Interviewer: How does the starting nanobody sit on its target, the membrane-bound lysozyme inhibitor of c-type lysozyme from Hyphomicrobiales?

The target sequence is: MSFRLLSRLSTAVSLLLLPAIAEAKLARCFTTSDGYYDCDFRATDKDGSFEISAKRKPRYILVMEEPGLASAFVNLGTDRNVSLPGKFKRNKQDLACWFNDESRTRICAW

The starting nanobody, numbered sequentially rather than by an antibody scheme, is: QVQLQESGGGLVQAGGSLRLSCAASGNIGSNYALGWYRQAPGKEREFVAGIYRGSTDYADSVKGRFTISRDNAKNTVYLQMNSLKPEDTAVYYCAAFDILTLKRYWGQGTQVTVSS

Designer: All structures and outcomes here are computed, not measured. The binder's CDR3 covers a largely hydrophobic surface. Its Phe97 rests on target Pro58, Val74 and Leu76, its Ile99 on Val82 and Leu84, and its Leu100 on Pro85. Binder Leu102 lies among target Tyr60, Leu84, Thr105 and Ile107, with a backbone hydrogen bond to Ser33, while binder Arg104 meets target Pro58 and hydrogen-bonds to the Arg56 backbone.

In CDR2, Tyr52 touches target Val82, and Asp57 forms a salt bridge with target Arg80. From the framework, Tyr37 hydrogen-bonds to the target's Leu76 backbone, Glu44 pairs with target Lys55, and Phe47 covers target Gly77 and Thr78.

Interviewer: With that design as the reference, what does D57N do in CDR2?

Designer: It ranks worse. Asparagine keeps the contact with target Thr78 but, lacking a charge, gives up the salt bridge and packing with Arg80. That probably contributes, although binder Arg104 also loses its hydrogen bond to the target backbone.

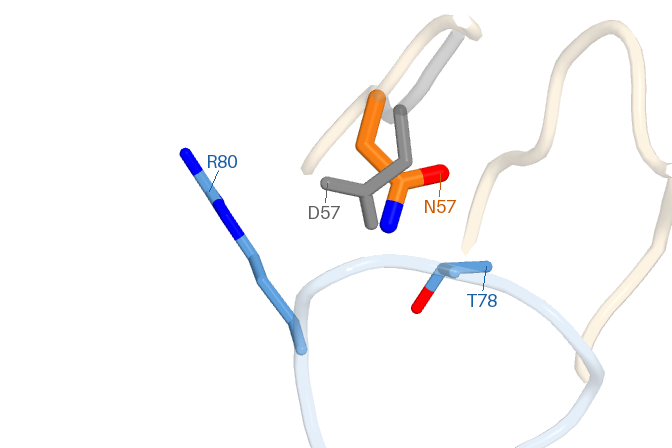
D57N beside target Thr78 and Arg80, with the old side chain gray, the new one orange and target residues blue. Throughout, dashed lines are the polar contacts of just the one model drawn; the text counts only contacts that most of the models share.

Interviewer: And D57T?

Designer: Computed binding goes down. Short, neutral threonine likewise touches target Thr78 without engaging Arg80, and binder Arg104 comes away from target Pro58. Together, these variants suggest that touching Thr78 alone is not enough.

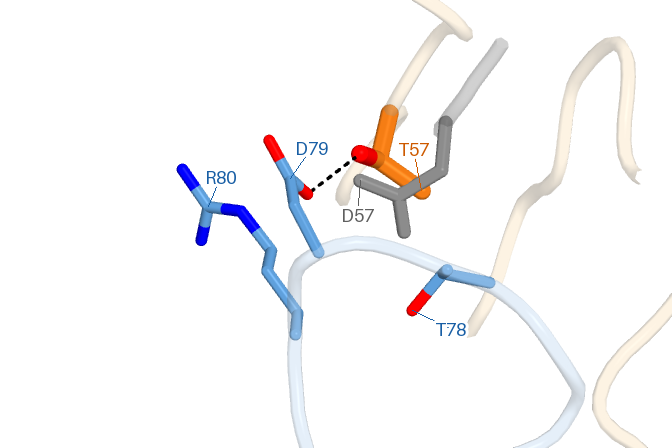
D57T with target Thr78, Asp79 and Arg80.

Interviewer: What about L102P in CDR3?

Designer: It is predicted to be very damaging. Leucine occupies the pocket around target Tyr60 and Ile107, whereas this variant cannot be placed reliably. Proline lacks a backbone amide hydrogen and restricts the loop, so it may disrupt both the bond to target Ser33 and the pocket fit.

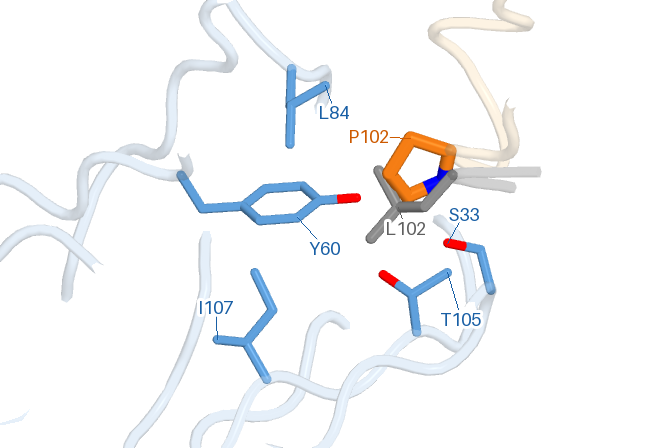
L102P with target Ser33, Tyr60, Leu84, Thr105 and Ile107.

Interviewer: How does F97M fare in the same loop?

Designer: It ranks far worse, and its position on the target is uncertain. Methionine is hydrophobic too, but its flexible chain may be a poor substitute for a flat, rigid ring across target Pro58, Val74 and Leu76.

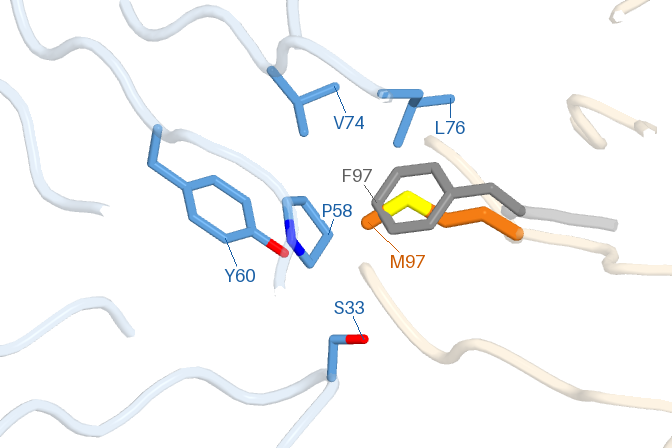
F97M with target Pro58, Tyr60, Val74 and Leu76.

Interviewer: What happens with L102R?

Designer: Computed binding drops sharply. The nanobody sits differently, with arginine touching target Phe41 and hydrogen-bonding to the Ala109 backbone in place of leucine's contacts. The original pocket is probably too nonpolar to accommodate a buried charge.

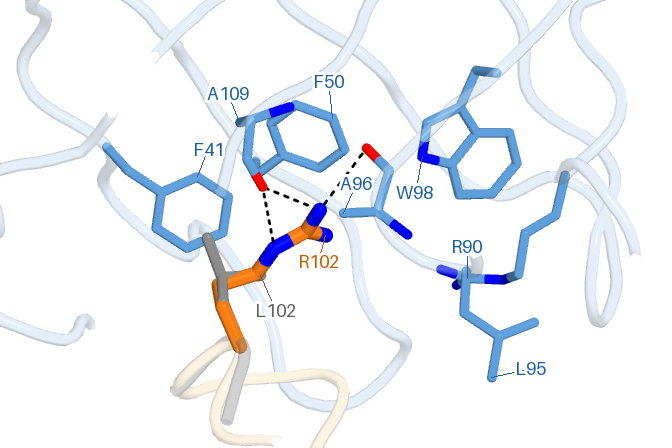
L102R, with the old binder laid onto the new pose, near target Phe41, Trp98 and Ala109.

Interviewer: And L102I?

Designer: It is a far poorer predicted binder, with no dependable placement. Isoleucine matches leucine in size and hydrophobicity but branches next to the backbone. That suggests the target pocket, or the binder loop entering it, is particular about shape.

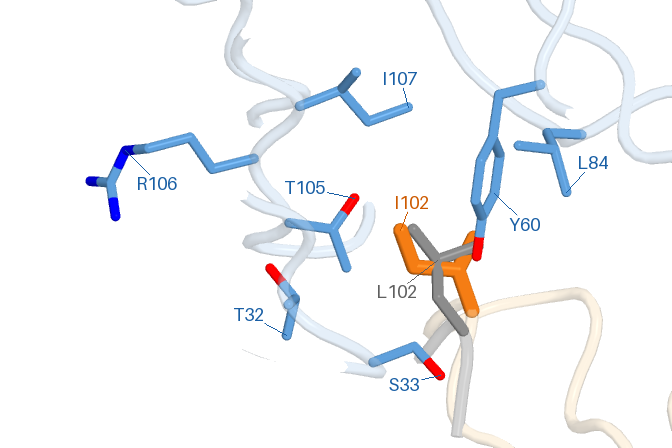
L102I with target Ser33, Tyr60, Leu84, Thr105 and Ile107.

Interviewer: What does L102Q do?

Designer: It ranks worse. Glutamine keeps the backbone bond to target Ser33, still touches Leu84 and Thr105, and adds a hydrogen bond to Thr105. That apparently does not repay the lost packing against Tyr60 and Ile107. Binder Ile99 also leaves target Leu84, and binder Arg104 loses its hydrogen bond.

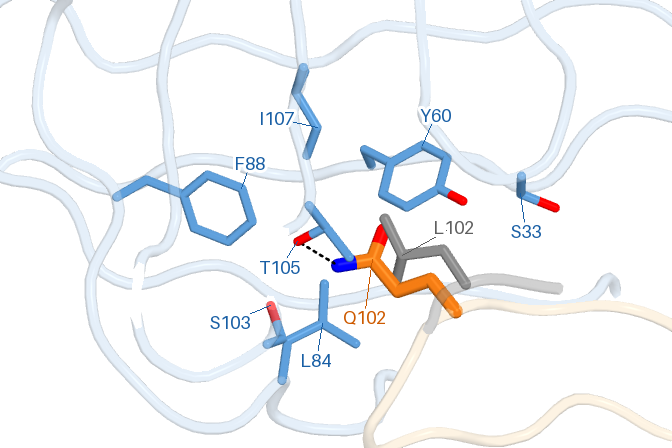
L102Q with target Ser33, Tyr60, Leu84, Thr105 and Ile107.

Interviewer: How about T56R in CDR2?

Designer: It is predicted to be tolerated, ranking about the same. Threonine and arginine both only graze target Arg80, so the position seems to contribute little. The edit is not carried forward.

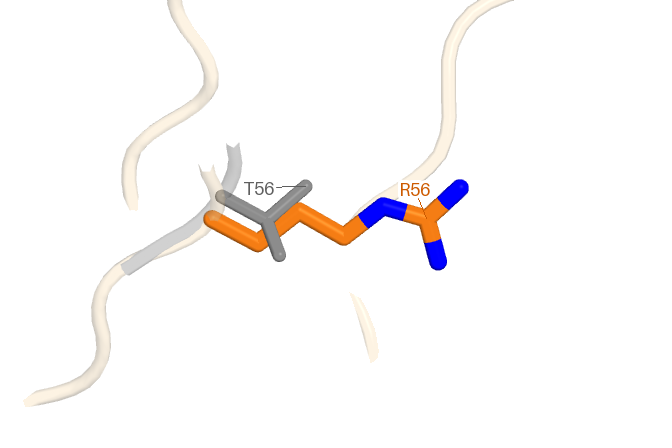
T56R, with no target residue close enough to be drawn.

Interviewer: What comes of K103P in CDR3?

Designer: It ranks far worse. Lysine only brushes target Ser33, and the variant has no trustworthy placement, so contacts do not explain the drop. Proline may distort the backbone that positions the binder's neighbouring Leu102.

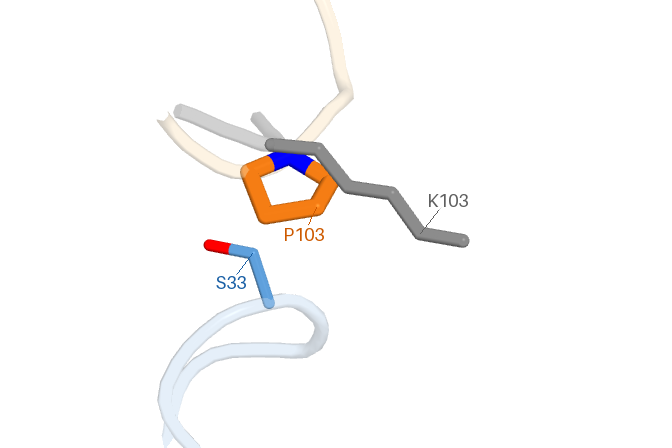
K103P, laid onto the earlier design's pose, near target Ser33.

Interviewer: And L102W?

Designer: It is predicted to be very damaging. Tryptophan keeps leucine's contacts and adds packing against target Thr32, Ser33 and Phe88. Binder Asp57 gains contacts too, and binder Lys63 pairs with target Asp79. However, binder Phe97 leaves target Pro58, and binder Arg104 loses its hydrogen bond. The bulky ring may push the rest of CDR3 out of place.

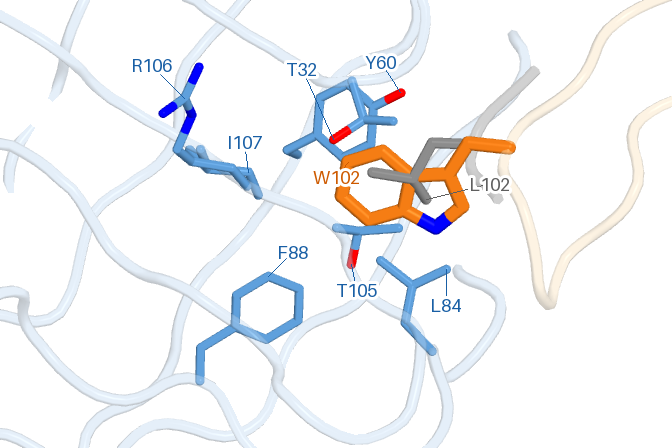
L102W with target Thr32, Tyr60, Leu84, Phe88 and Ile107.

Interviewer: What about S55W in CDR2?

Designer: Computed binding goes down steeply. Serine makes only glancing contact with target Arg80, and no reliable arrangement emerges with tryptophan. There may be too little room for a large ring, though the contacts cannot establish that.

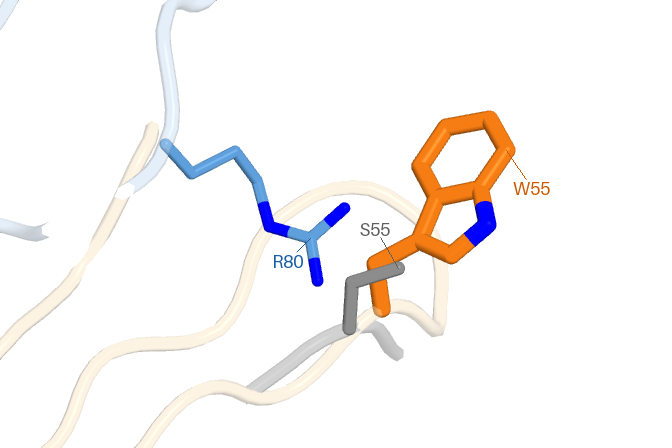
S55W beside target Arg80.

Interviewer: How does F97G compare?

Designer: It is a far poorer predicted binder. Glycine removes the side chain covering target Pro58, Val74 and Leu76, and the complex becomes uncertain. Lost packing and a looser loop are both plausible causes.

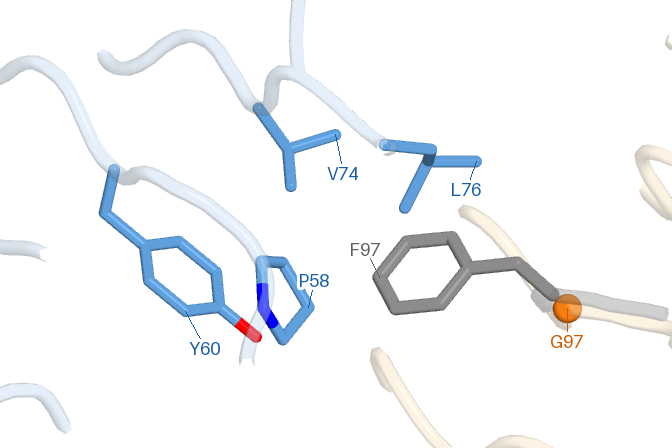
F97G with target Pro58, Tyr60, Val74 and Leu76.

Interviewer: What does L100F do in CDR3?

Designer: It is predicted to be advantageous, and this variant becomes the reference. Leucine touches only target Pro85, while phenylalanine also reaches target Glu102 and Ser103. Aromatic rings sit well against proline, and the broader coverage seems to outweigh binder Ile99 losing contact with target Val82 and Leu84.

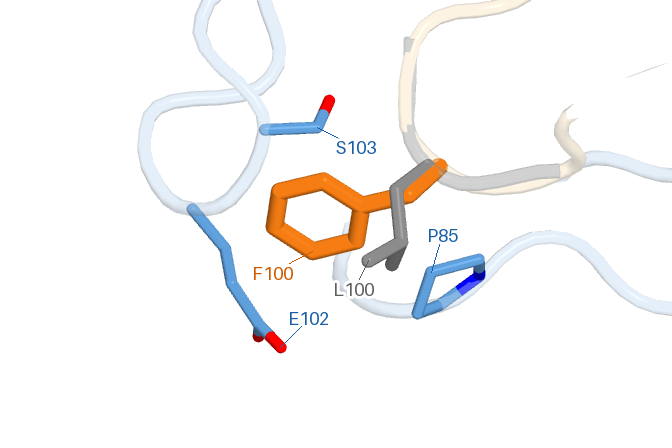
L100F with target Pro85, Glu102 and Ser103.

Interviewer: With L100F in place, what about F97H?

Designer: It ranks far worse and cannot be positioned with confidence. Histidine retains a flat ring, but a smaller, more polar one, which probably suits target Pro58, Val74 and Leu76 poorly. This site appears to need both phenylalanine's shape and its hydrophobicity.

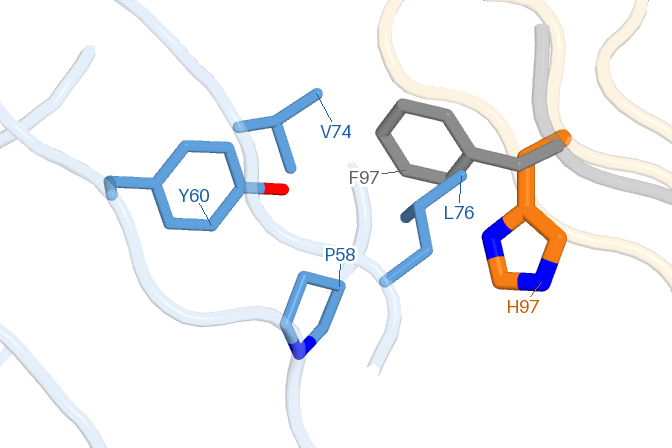
F97H with target Pro58, Tyr60, Val74 and Leu76.

Interviewer: How does L102W fare on this reference?

Designer: Computed binding again falls sharply. Tryptophan reaches target Phe88, but here the backbone bond to Ser33 is lost. Binder Phe97 leaves target Pro58, binder Phe100 leaves target Glu102, and binder Asp57 trades its salt bridge for hydrogen bonds. Although binder Ile99 regains target Val82, the pattern again suggests an overfilled pocket.

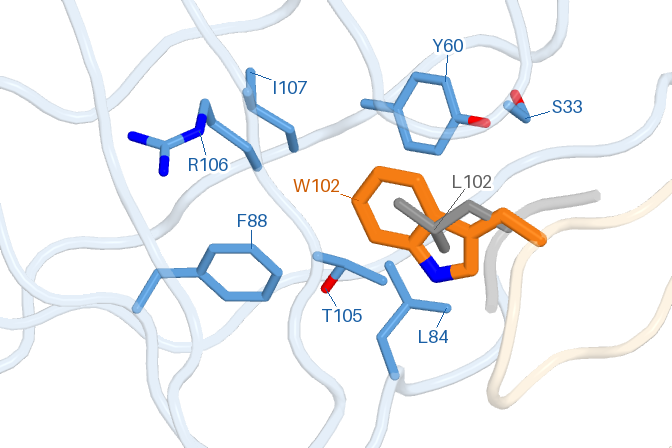
L102W in the Phe100 background, with target Ser33, Tyr60, Leu84 and Phe88.

Interviewer: And L102Q on this reference?

Designer: It ranks far worse. Glutamine again hydrogen-bonds to target Thr105 while losing Tyr60 and Ile107. Binder Phe97 slips off target Pro58, and binder Arg104 loses its hydrogen bond. Gains elsewhere, including a salt bridge from binder Glu44 to target Arg56, apparently cannot replace leucine's nonpolar fit.

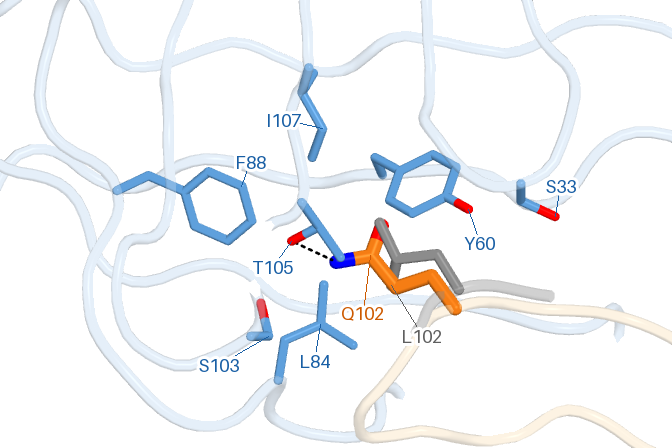
L102Q in the Phe100 background, with target Tyr60, Leu84, Thr105 and Ile107.

Interviewer: What happens with D57Q?

Designer: Computed binding is about unchanged, so the reference keeps Asp57. Glutamine loses the salt bridge but lies against target Arg80 and hydrogen-bonds to Thr78. Binder Asp60 also no longer sits near the like charge of target Asp79. A charge at position 57 thus seems dispensable if the side chain still reaches Arg80, which asparagine and threonine do not in the starting background.

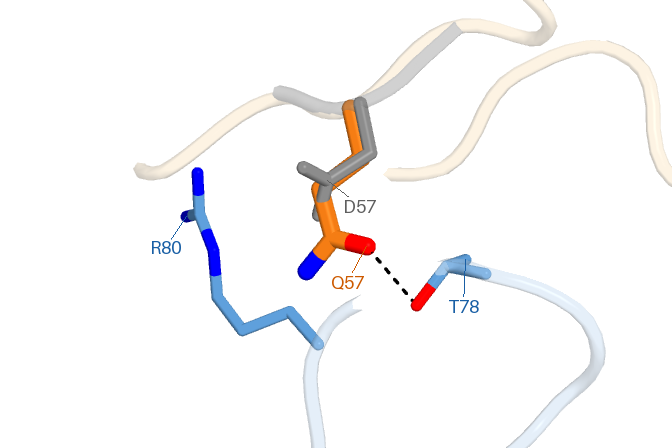
D57Q with target Thr78 and Arg80.

Interviewer: How about R104L in CDR3?

Designer: It is a better predicted binder and becomes the reference. Leucine gives up the hydrogen bond to the target's Arg56 backbone but keeps the contact with Pro58. No new contact explains the gain, though removing a positive charge near target Lys55 and Arg56 may help.

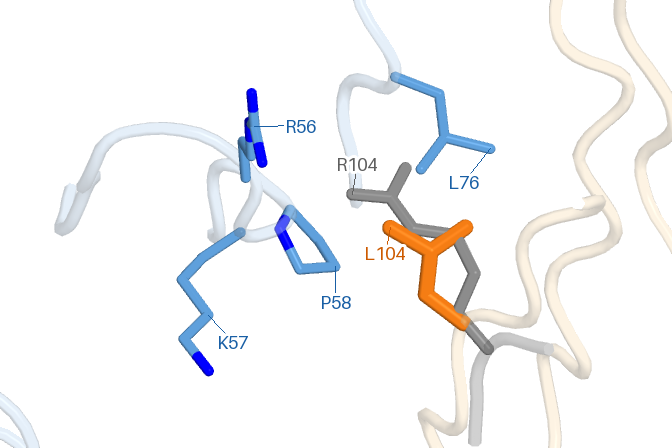
R104L with target Arg56, Lys57, Pro58 and Leu76.

Interviewer: With L100F and R104L in place, what does A33I do in CDR1?

Designer: Computed binding goes up, and the edit is kept. Alanine scarcely reaches target Leu76, whereas isoleucine rests against both Leu76 and Val82. The larger hydrophobic side chain probably fills space left open over this nonpolar patch.

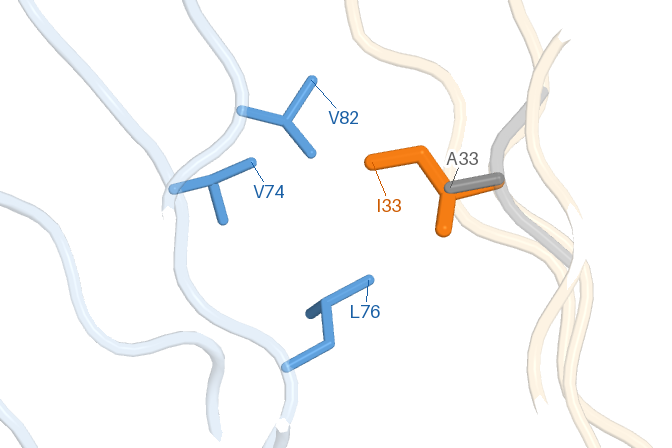
A33I with target Val74, Leu76 and Val82.

Interviewer: Which design ranks best overall?

Designer: The one combining A33I, L100F and R104L. It ranks far better than the start, and its interface is predicted with confidence.

Its sequence is: QVQLQESGGGLVQAGGSLRLSCAASGNIGSNYILGWYRQAPGKEREFVAGIYRGSTDYADSVKGRFTISRDNAKNTVYLQMNSLKPEDTAVYYCAAFDIFTLKLYWGQGTQVTVSS

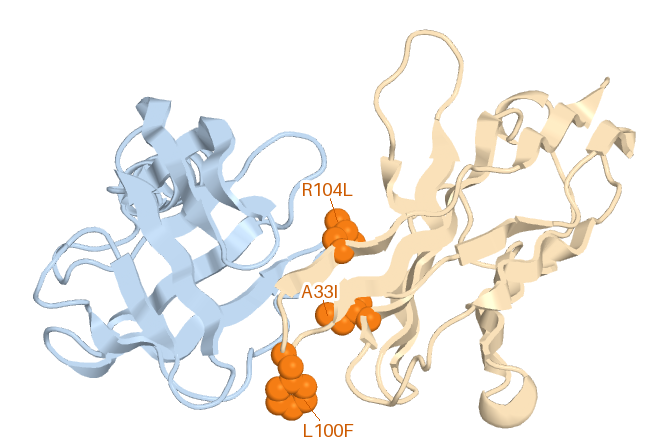
The whole final complex, with the target pale blue, the binder pale orange and side chains that differ from the start as orange spheres.

Interviewer: What does this target want from a binder?

Designer: The predictions favor closely fitted hydrophobic side chains, anchored by binder Phe97 and Leu102. Phenylalanine covers target Pro58, Tyr60, Val74 and Leu76, while leucine fits among target Tyr60, Leu84, Thr105 and Ile107 with its backbone bonded to Ser33. Every replacement tried at either position ranks worse.

Around those anchors, they favor isoleucine at binder position 33 over target Leu76 and Val82, phenylalanine at 100 against target Pro85, and uncharged leucine at 104 beside target Pro58. At the polar edge, binder position 57 does best when it engages target Arg80, through either aspartate's charge or glutamine's reach. The framework contacts from Tyr37, Glu44 and Phe47 persist, though no edit tests them.

The predictions argue against proline at binder positions 102 and 103, tryptophan at 55, and short neutral side chains at 57. They also disfavor a flexible, polar or missing side chain at 97, and charge, polarity, extra bulk or altered branching at 102, even when the replacement adds contacts.